Q: A tyrosine in a loop borders a largely helical site on our target, arsenate reductase from a Porticoccaceae bacterium.

The target sequence is: MDYIYGIKTCDKVKKAVSWLQNNGVEYQYVDLRSKTFDNSKVDDWLRQVGSEQLLNKKSRTWRNLDESITSNIQDSHILSLLVEYPTLIKRPILESSDKLIIDFDEEKYLTFYTKKR

The starting binder, a nanobody, is: QVQLVESGGGLVQAGGSLRLSCAASGRTSSISAMGWFRQAPGKERDIVAAIKVFIPETYYADSVKGRFTISRDNAKNTVYLQMNSLKPEDTAVYYCNARYIDARYGKRVDSWGQGTQVTVSS

Folding the sequences together gives this model.
Amino acid sequence: MDYIYGIKTCDKVKKAVSWLQNNGVEYQYVDLRSKTFDNSKVDDWLRQVGSEQLLNKKSRTWRNLDESITSNIQDSHILSLLVEYPTLIKRPILESSDKLIIDFDEEKYLTFYTKKR
Amino acid sequence: QVQLVESGGGLVQAGGSLRLSCAASGRTSSISAMGWFRQAPGKERDIVAAIKVFIPETYYADSVKGRFTISRDNAKNTVYLQMNSLKPEDTAVYYCNARYIDARYGKRVDSWGQGTQVTVSS
Repeated sequence: MDYIYGIKTCDKVKKAVSWLQNNGVEYQYVDLRSKTFDNSKVDDWLRQVGSEQLLNKKSRTWRNLDESITSNIQDSHILSLLVEYPTLIKRPILESSDKLIIDFDEEKYLTFYTKKR
Repeated sequence: QVQLVESGGGLVQAGGSLRLSCAASGRTSSISAMGWFRQAPGKERDIVAAIKVFIPETYYADSVKGRFTISRDNAKNTVYLQMNSLKPEDTAVYYCNARYIDARYGKRVDSWGQGTQVTVSS
């Protein structure tokens, strides 16, 4: 069972879901804003890929952050920041077994599922 | 694990001012909001003021708007409540609150101080 994490209104998330459907991949969608979303997942992702790969600095939420946070972003802030503001998480996130793919890229998805077989 | 210590309470005449301080220690970088609550004898604990950390925004209860000001210093470990034009109705134990994420479980947690007494005499 593969998982795709995102926010339903995000165009890249919609594209990723369509790609998985069109390619016959069995998946479960998980909404990052859901009250049932397990926030310990965010901590696991941070440990696996690091904050640079996970942090969405292009969001409006990032632009609204206090300058003391953005001018010296530290690992000690990151978990609380991402849990409080899920729009700061790069999305979609594709999780298959222990592998993660951050952001949607059609070639990356194709390559991954070709190797996975 | 965030610990909070309040100070600055005391006895003051109506119309007077007090400044409360709350020093946070421990895993303070995970704090997403801090605030002040108060509890008068026989009453429930009510929010007075709050300040968000990551996206600065303040909240004040209607009963204190224009009289109280919440602020945080640049070190971000201490929050203040400046209380002006105090009224007997402001008499209460004032508690500092911090909301943070417990890193071990990714859960939102509230920490509370021990409280500081504010007494406003008429």

How do they meet?

A: Numbering sequentially along each chain, the binder's CDR2 loop lies against that tyrosine, target Y85, while CDR1 and CDR3 meet the target helix spanning S76 to E84. All structures and binding effects here are computed, and would need experiments to confirm them. Mutated residues are always the binder's, their contacts are the target's, and each step starts from the baseline, the best design so far.

Q: In CDR2, F54 nestles against I69, S80, L81 and Y85 and shares a backbone hydrogen bond with D66. P56 rests on D66, while Y105 in CDR3 has no steady partner. Do F54L, P56H and Y105K make a weaker binder?

A: Yes, far weaker in the prediction, with no reliable pose. Leucine may fill the aromatic ring's space poorly, but the three effects can't be separated.

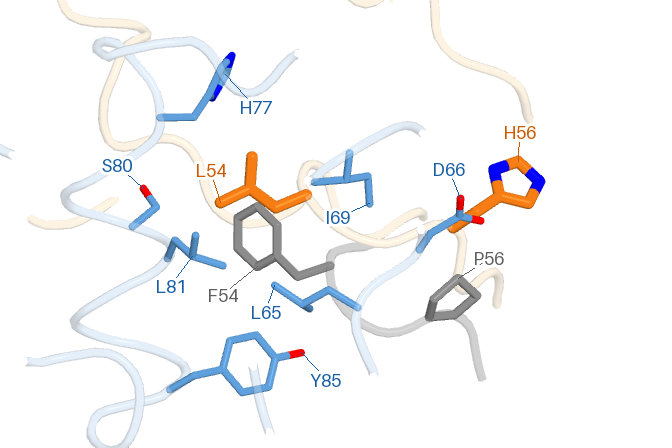
F54L and P56H near target D66, I69 and Y85, with old side chains gray, new ones orange and target residues blue. Each close-up shows one of several predicted models, with close polar atoms joined by dashes; the text follows the consensus of the predictions, so the two can differ.

Q: S29 in CDR1 hydrogen-bonds to S76 and touches H77, and I55 in CDR2 lies against N64, L65 and Y85. Do S29Q and I55K leave binding intact?

A: No, they severely impair predicted binding, and the pose becomes uncertain. A charged lysine plausibly suits the greasy surface of L65 and Y85 badly.

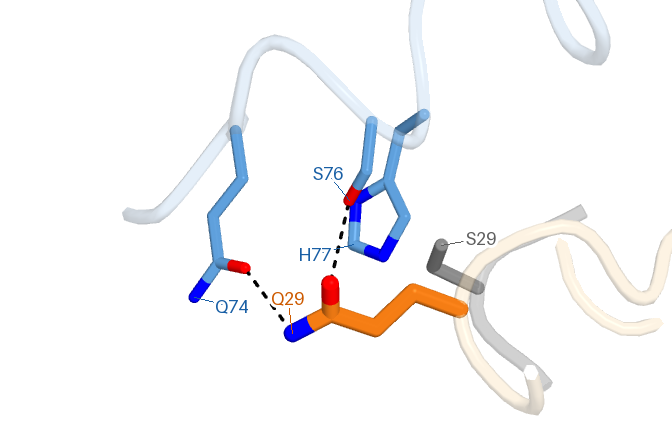
S29Q near target Q74, S76 and H77.

Q: Suppose F54I, I55L and P56G are introduced, in the stretch covering L65, D66 and Y85. What happens to binding?

A: It probably weakens sharply, and no dependable pose emerges. Two positions stay hydrophobic, so side-chain shape may matter, or glycine may loosen a loop that proline stiffens.

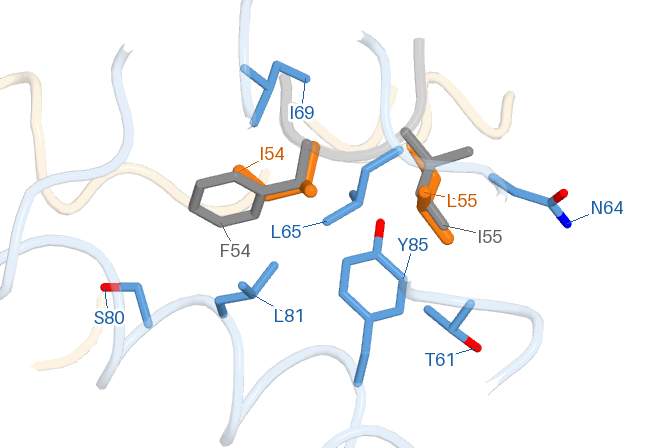
F54I and I55L near target L65, I69, L81 and Y85.

Q: Is the I55V, Y105L variant an improvement, given that I55 meets N64, L65 and Y85 while Y105 holds nothing steadily?

A: No, it's a predicted step backward, with no trustworthy placement. Valine is one carbon shorter than isoleucine and may cover that patch less well.

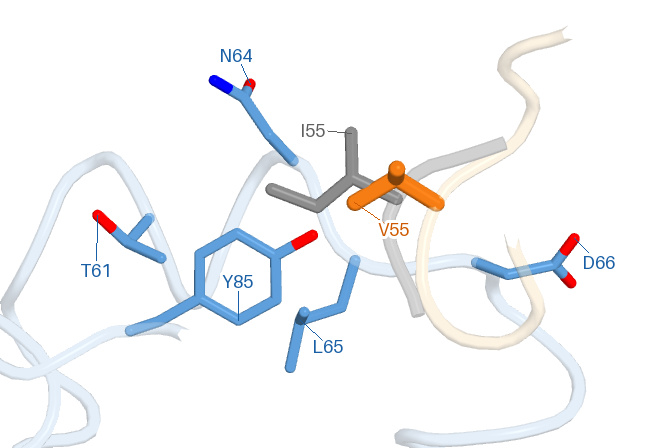
I55V near target N64, L65 and Y85.

Q: R108 in CDR3 forms a salt bridge with E84, S29 bonds to S76, and F54 sits among I69, L81 and Y85. Do S29Y, F54K and R108Y weaken the binder?

A: Yes, modelled binding is much weaker and the pose is unresolved. Likely costs include a charge in a hydrophobic hollow and the loss of E84's positive partner.

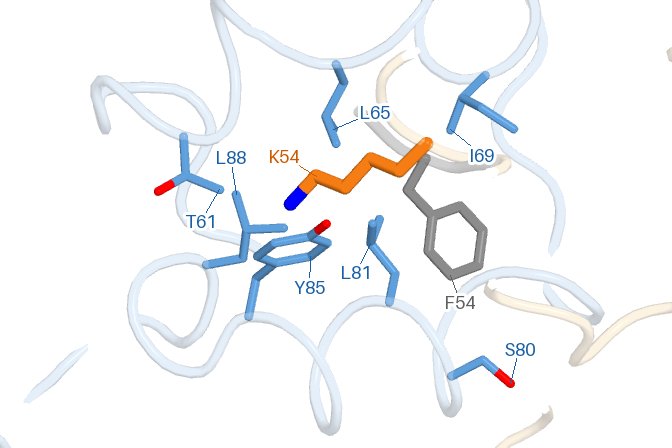
F54K, laid onto the baseline pose, near target I69, L81 and Y85.

Q: At those same contacts with S76, the hollow and E84, do S29Y, F54E and R108M preserve binding?

A: No, it is predicted to suffer badly, again without a clear pose. A negative charge seems no more welcome in the hollow, and methionine can't form the salt bridge either.

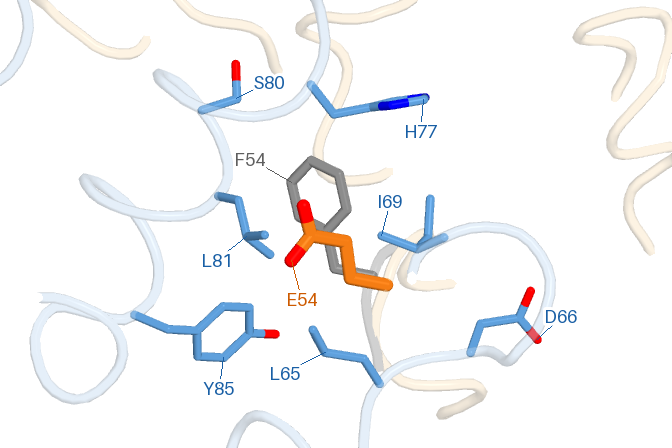
F54E, laid onto the baseline pose, near target D66, I69 and Y85.

Q: P56 leans on D66. In CDR3, A103 touches L79 and G106 grazes N39 and S40. Suppose P56G, A103L and G106L go in together. What follows?

A: Binding probably falls steeply. With no firm pose, contacts can't explain why, though a floppier CDR2 or crowding near L79 could contribute.

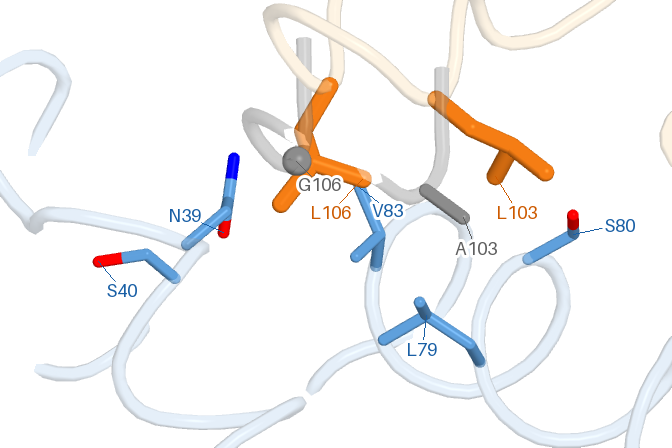
G106L and A103L near target N39, S40 and L79.

Q: S29 contacts S76 and H77, and I101 in CDR3 presses against S80 and V83. Does S29D with I101K improve on the baseline?

A: No, it's a computed setback with uncertain geometry. Lysine may be a poor partner for nonpolar V83, although the aspartate could also be responsible.

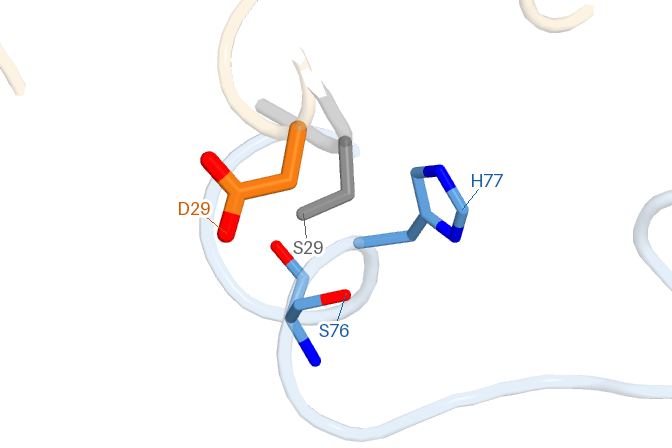
S29D near target S76 and H77.

Q: Do F54I, in the hollow beside Y85, and I101V, against S80 and V83, make a weaker binder?

A: Yes, far weaker by prediction, with no convincing pose. Every variant lacking F54 fares very badly, suggesting that its broad, flat ring matters, though it never changes alone.

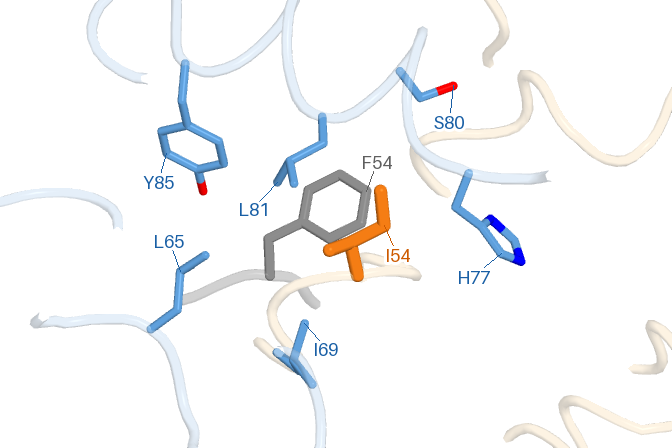
F54I near target I69, S80, L81 and Y85.

Q: I101 meets S80 and V83, while G106 only brushes N39 and S40. Does I101V with G106I leave binding intact?

A: Yes, and predicted binding improves, making this the new baseline. V101 keeps both contacts, I106 reaches N39, S40, D43 and L79, and binder S32 now touches E84. The added surface at 106 is a plausible cause, though it isn't isolated. Valine's acceptability here also points toward F54I as the previous step's problem.

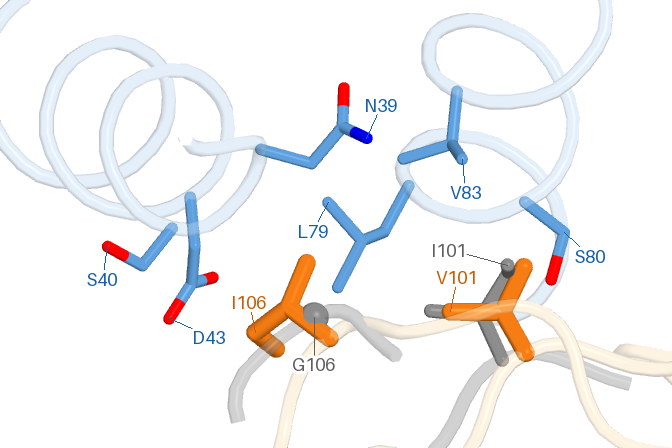
G106I and I101V near target N39, S40, D43, L79 and V83.

Q: Suppose P56A alone is introduced, where proline rests on D66. What happens?

A: Binding probably weakens. Alanine hardly reaches D66, so the proline ring seems to supply useful contact, and it may also hold CDR2 in shape.

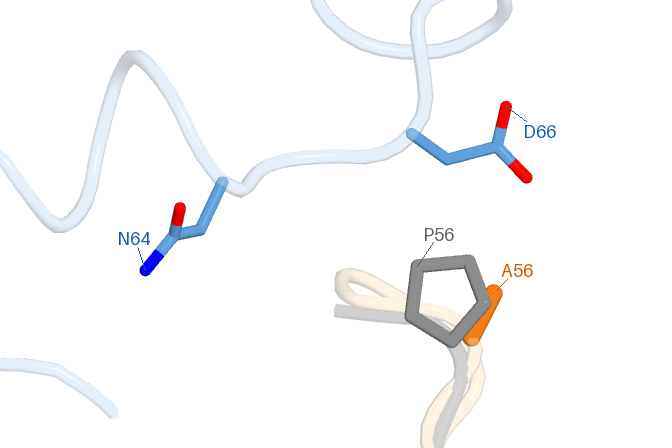
P56A near target N64 and D66.

Q: In this baseline, S29 bonds to S76, A103 has no lasting contact, and R108 bridges to E84 and hydrogen-bonds to the V83 backbone. Is the S29R, A103S, R108K variant an improvement?

A: Yes, a predicted improvement, and all three carry forward. R29 lies along Q74 and H77, and S103 has no steady partner. K108 keeps the salt bridge and touches V83 without the hydrogen bond. Arginine's longer reach at 29 may help, but the credit can't be assigned.

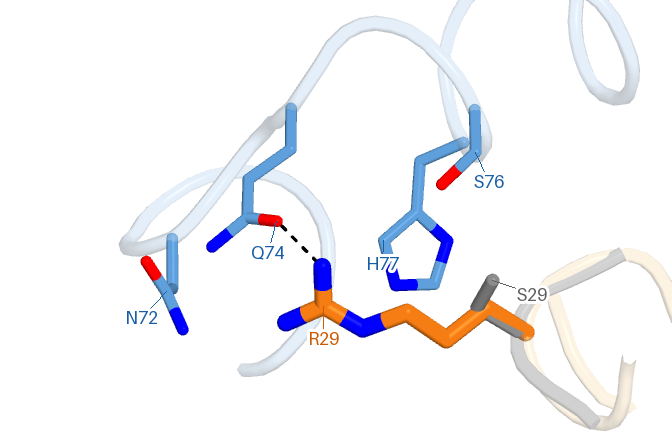
S29R near target Q74, S76 and H77.

Q: S30 in CDR1 skims S80, I55 meets N64, L65 and Y85, and P56 touches D66. Do S30G, I55L and P56I weaken binding?

A: Yes, greatly, according to the prediction. The new residues keep the same partners, yet binder K108 loses its salt bridge to E84. Local contacts explain little, though altered loop shapes may shift how the nanobody sits.

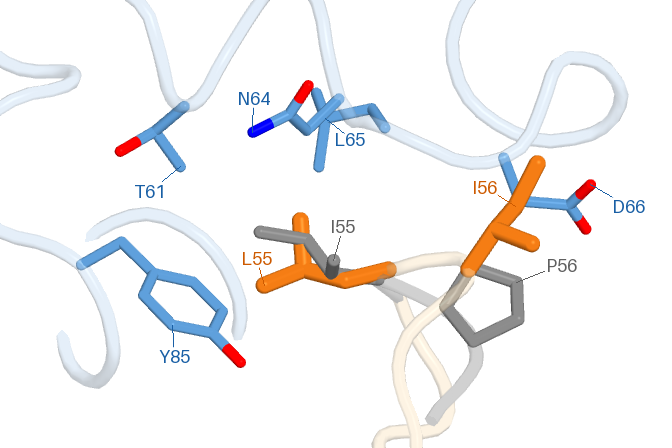
I55L and P56I near target N64, L65, D66 and Y85.

Q: S32 in CDR1 touches E84. Does S32L leave binding intact?

A: Yes, and it is expected to strengthen it, so it joins the baseline. L32 contacts S80 as well as E84. This lone mutation earns the credit, probably by filling space along the helix that serine can't span.

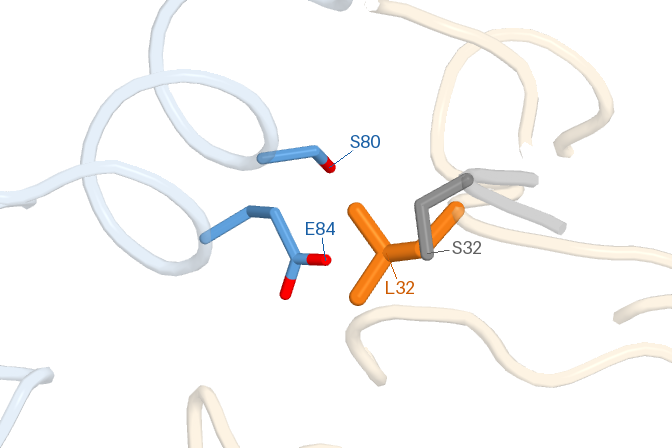
S32L near target S80 and E84.

Q: R29 now hydrogen-bonds to Q74 and lies against S76 and H77. V101 meets S80 and V83, and I106 covers N39, S40 and L79. Suppose R29S, V101I and I106L are introduced. How does binding respond?

A: It probably weakens. I101 and L106 keep those partners, L106 adds a backbone hydrogen bond to N39, and S29 bonds to the S76 backbone but loses Q74. That loss, or a subtly poorer CDR3 fit, may outweigh the new bonds.

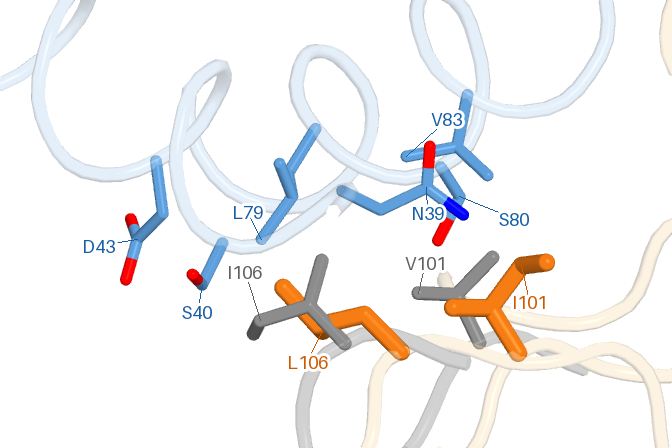
I106L and V101I near target N39, L79, S80 and V83.

Q: With R29 reaching Q74, S76 and H77, L32 spanning S80 and E84, and V101 on S80 and V83, is the R29S, L32F, V101I variant an improvement?

A: No, it's a large predicted step backward. S29 holds only S76 and F32 only E84, while I101 keeps its partners and binder S30 gains a backbone hydrogen bond to S80. The previous step shares R29S and V101I and loses less, hinting that a rigid ring fits poorly at 32.

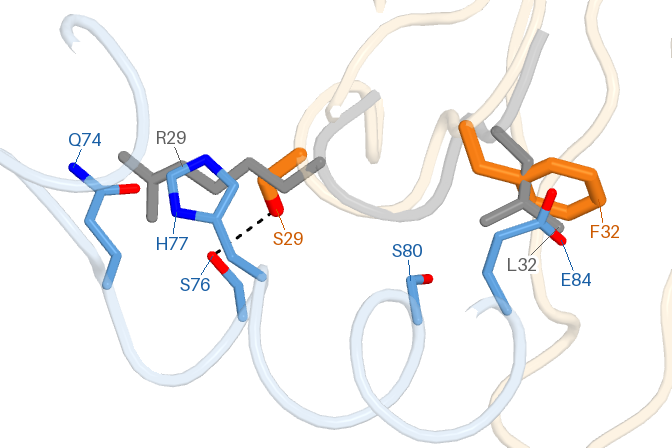
R29S and L32F near target Q74, S76, S80 and E84.

Q: Which design comes out best overall?

A: The one carrying S29R, S32L, I101V, A103S, G106I and R108K. It is predicted to bind far better than the start, with a confidently modelled interface.

Its sequence is: QVQLVESGGGLVQAGGSLRLSCAASGRTRSILAMGWFRQAPGKERDIVAAIKVFIPETYYADSVKGRFTISRDNAKNTVYLQMNSLKPEDTAVYYCNARYVDSRYIKKVDSWGQGTQVTVSS

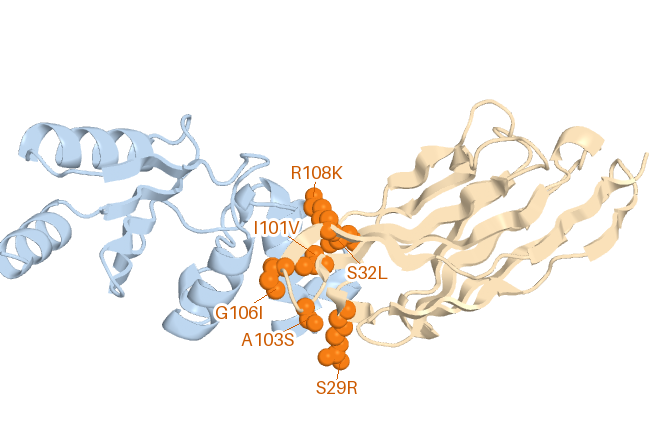
The final complex, with the target pale blue, the binder pale orange and side chains that differ from the start as orange spheres.

Q: What does this target want from a binder?

A: The predictions favor keeping CDR2 as it is: aromatic F54 among target I69, L81 and Y85 with its backbone bonded to D66, branched I55 against L65 and Y85, and P56 on D66. Binder framework residue N74 adds hydrogen bonds to target D66 and S68.

Along the helices, they favor aliphatic side chains: binder L32 on S80 and E84, V101 on S80 and V83, and I106 on N39, S40 and L79. Long, positive residues suit the polar contacts, with binder R29 reaching Q74 and K108 pairing with E84.

They disfavor replacing F54 or P56, putting charge at 55 or 101, placing phenylalanine at 32, and losing the salt bridge. Only the preferences for proline over alanine at 56 and leucine over serine at 32 rest on single mutations, so the others are less certain.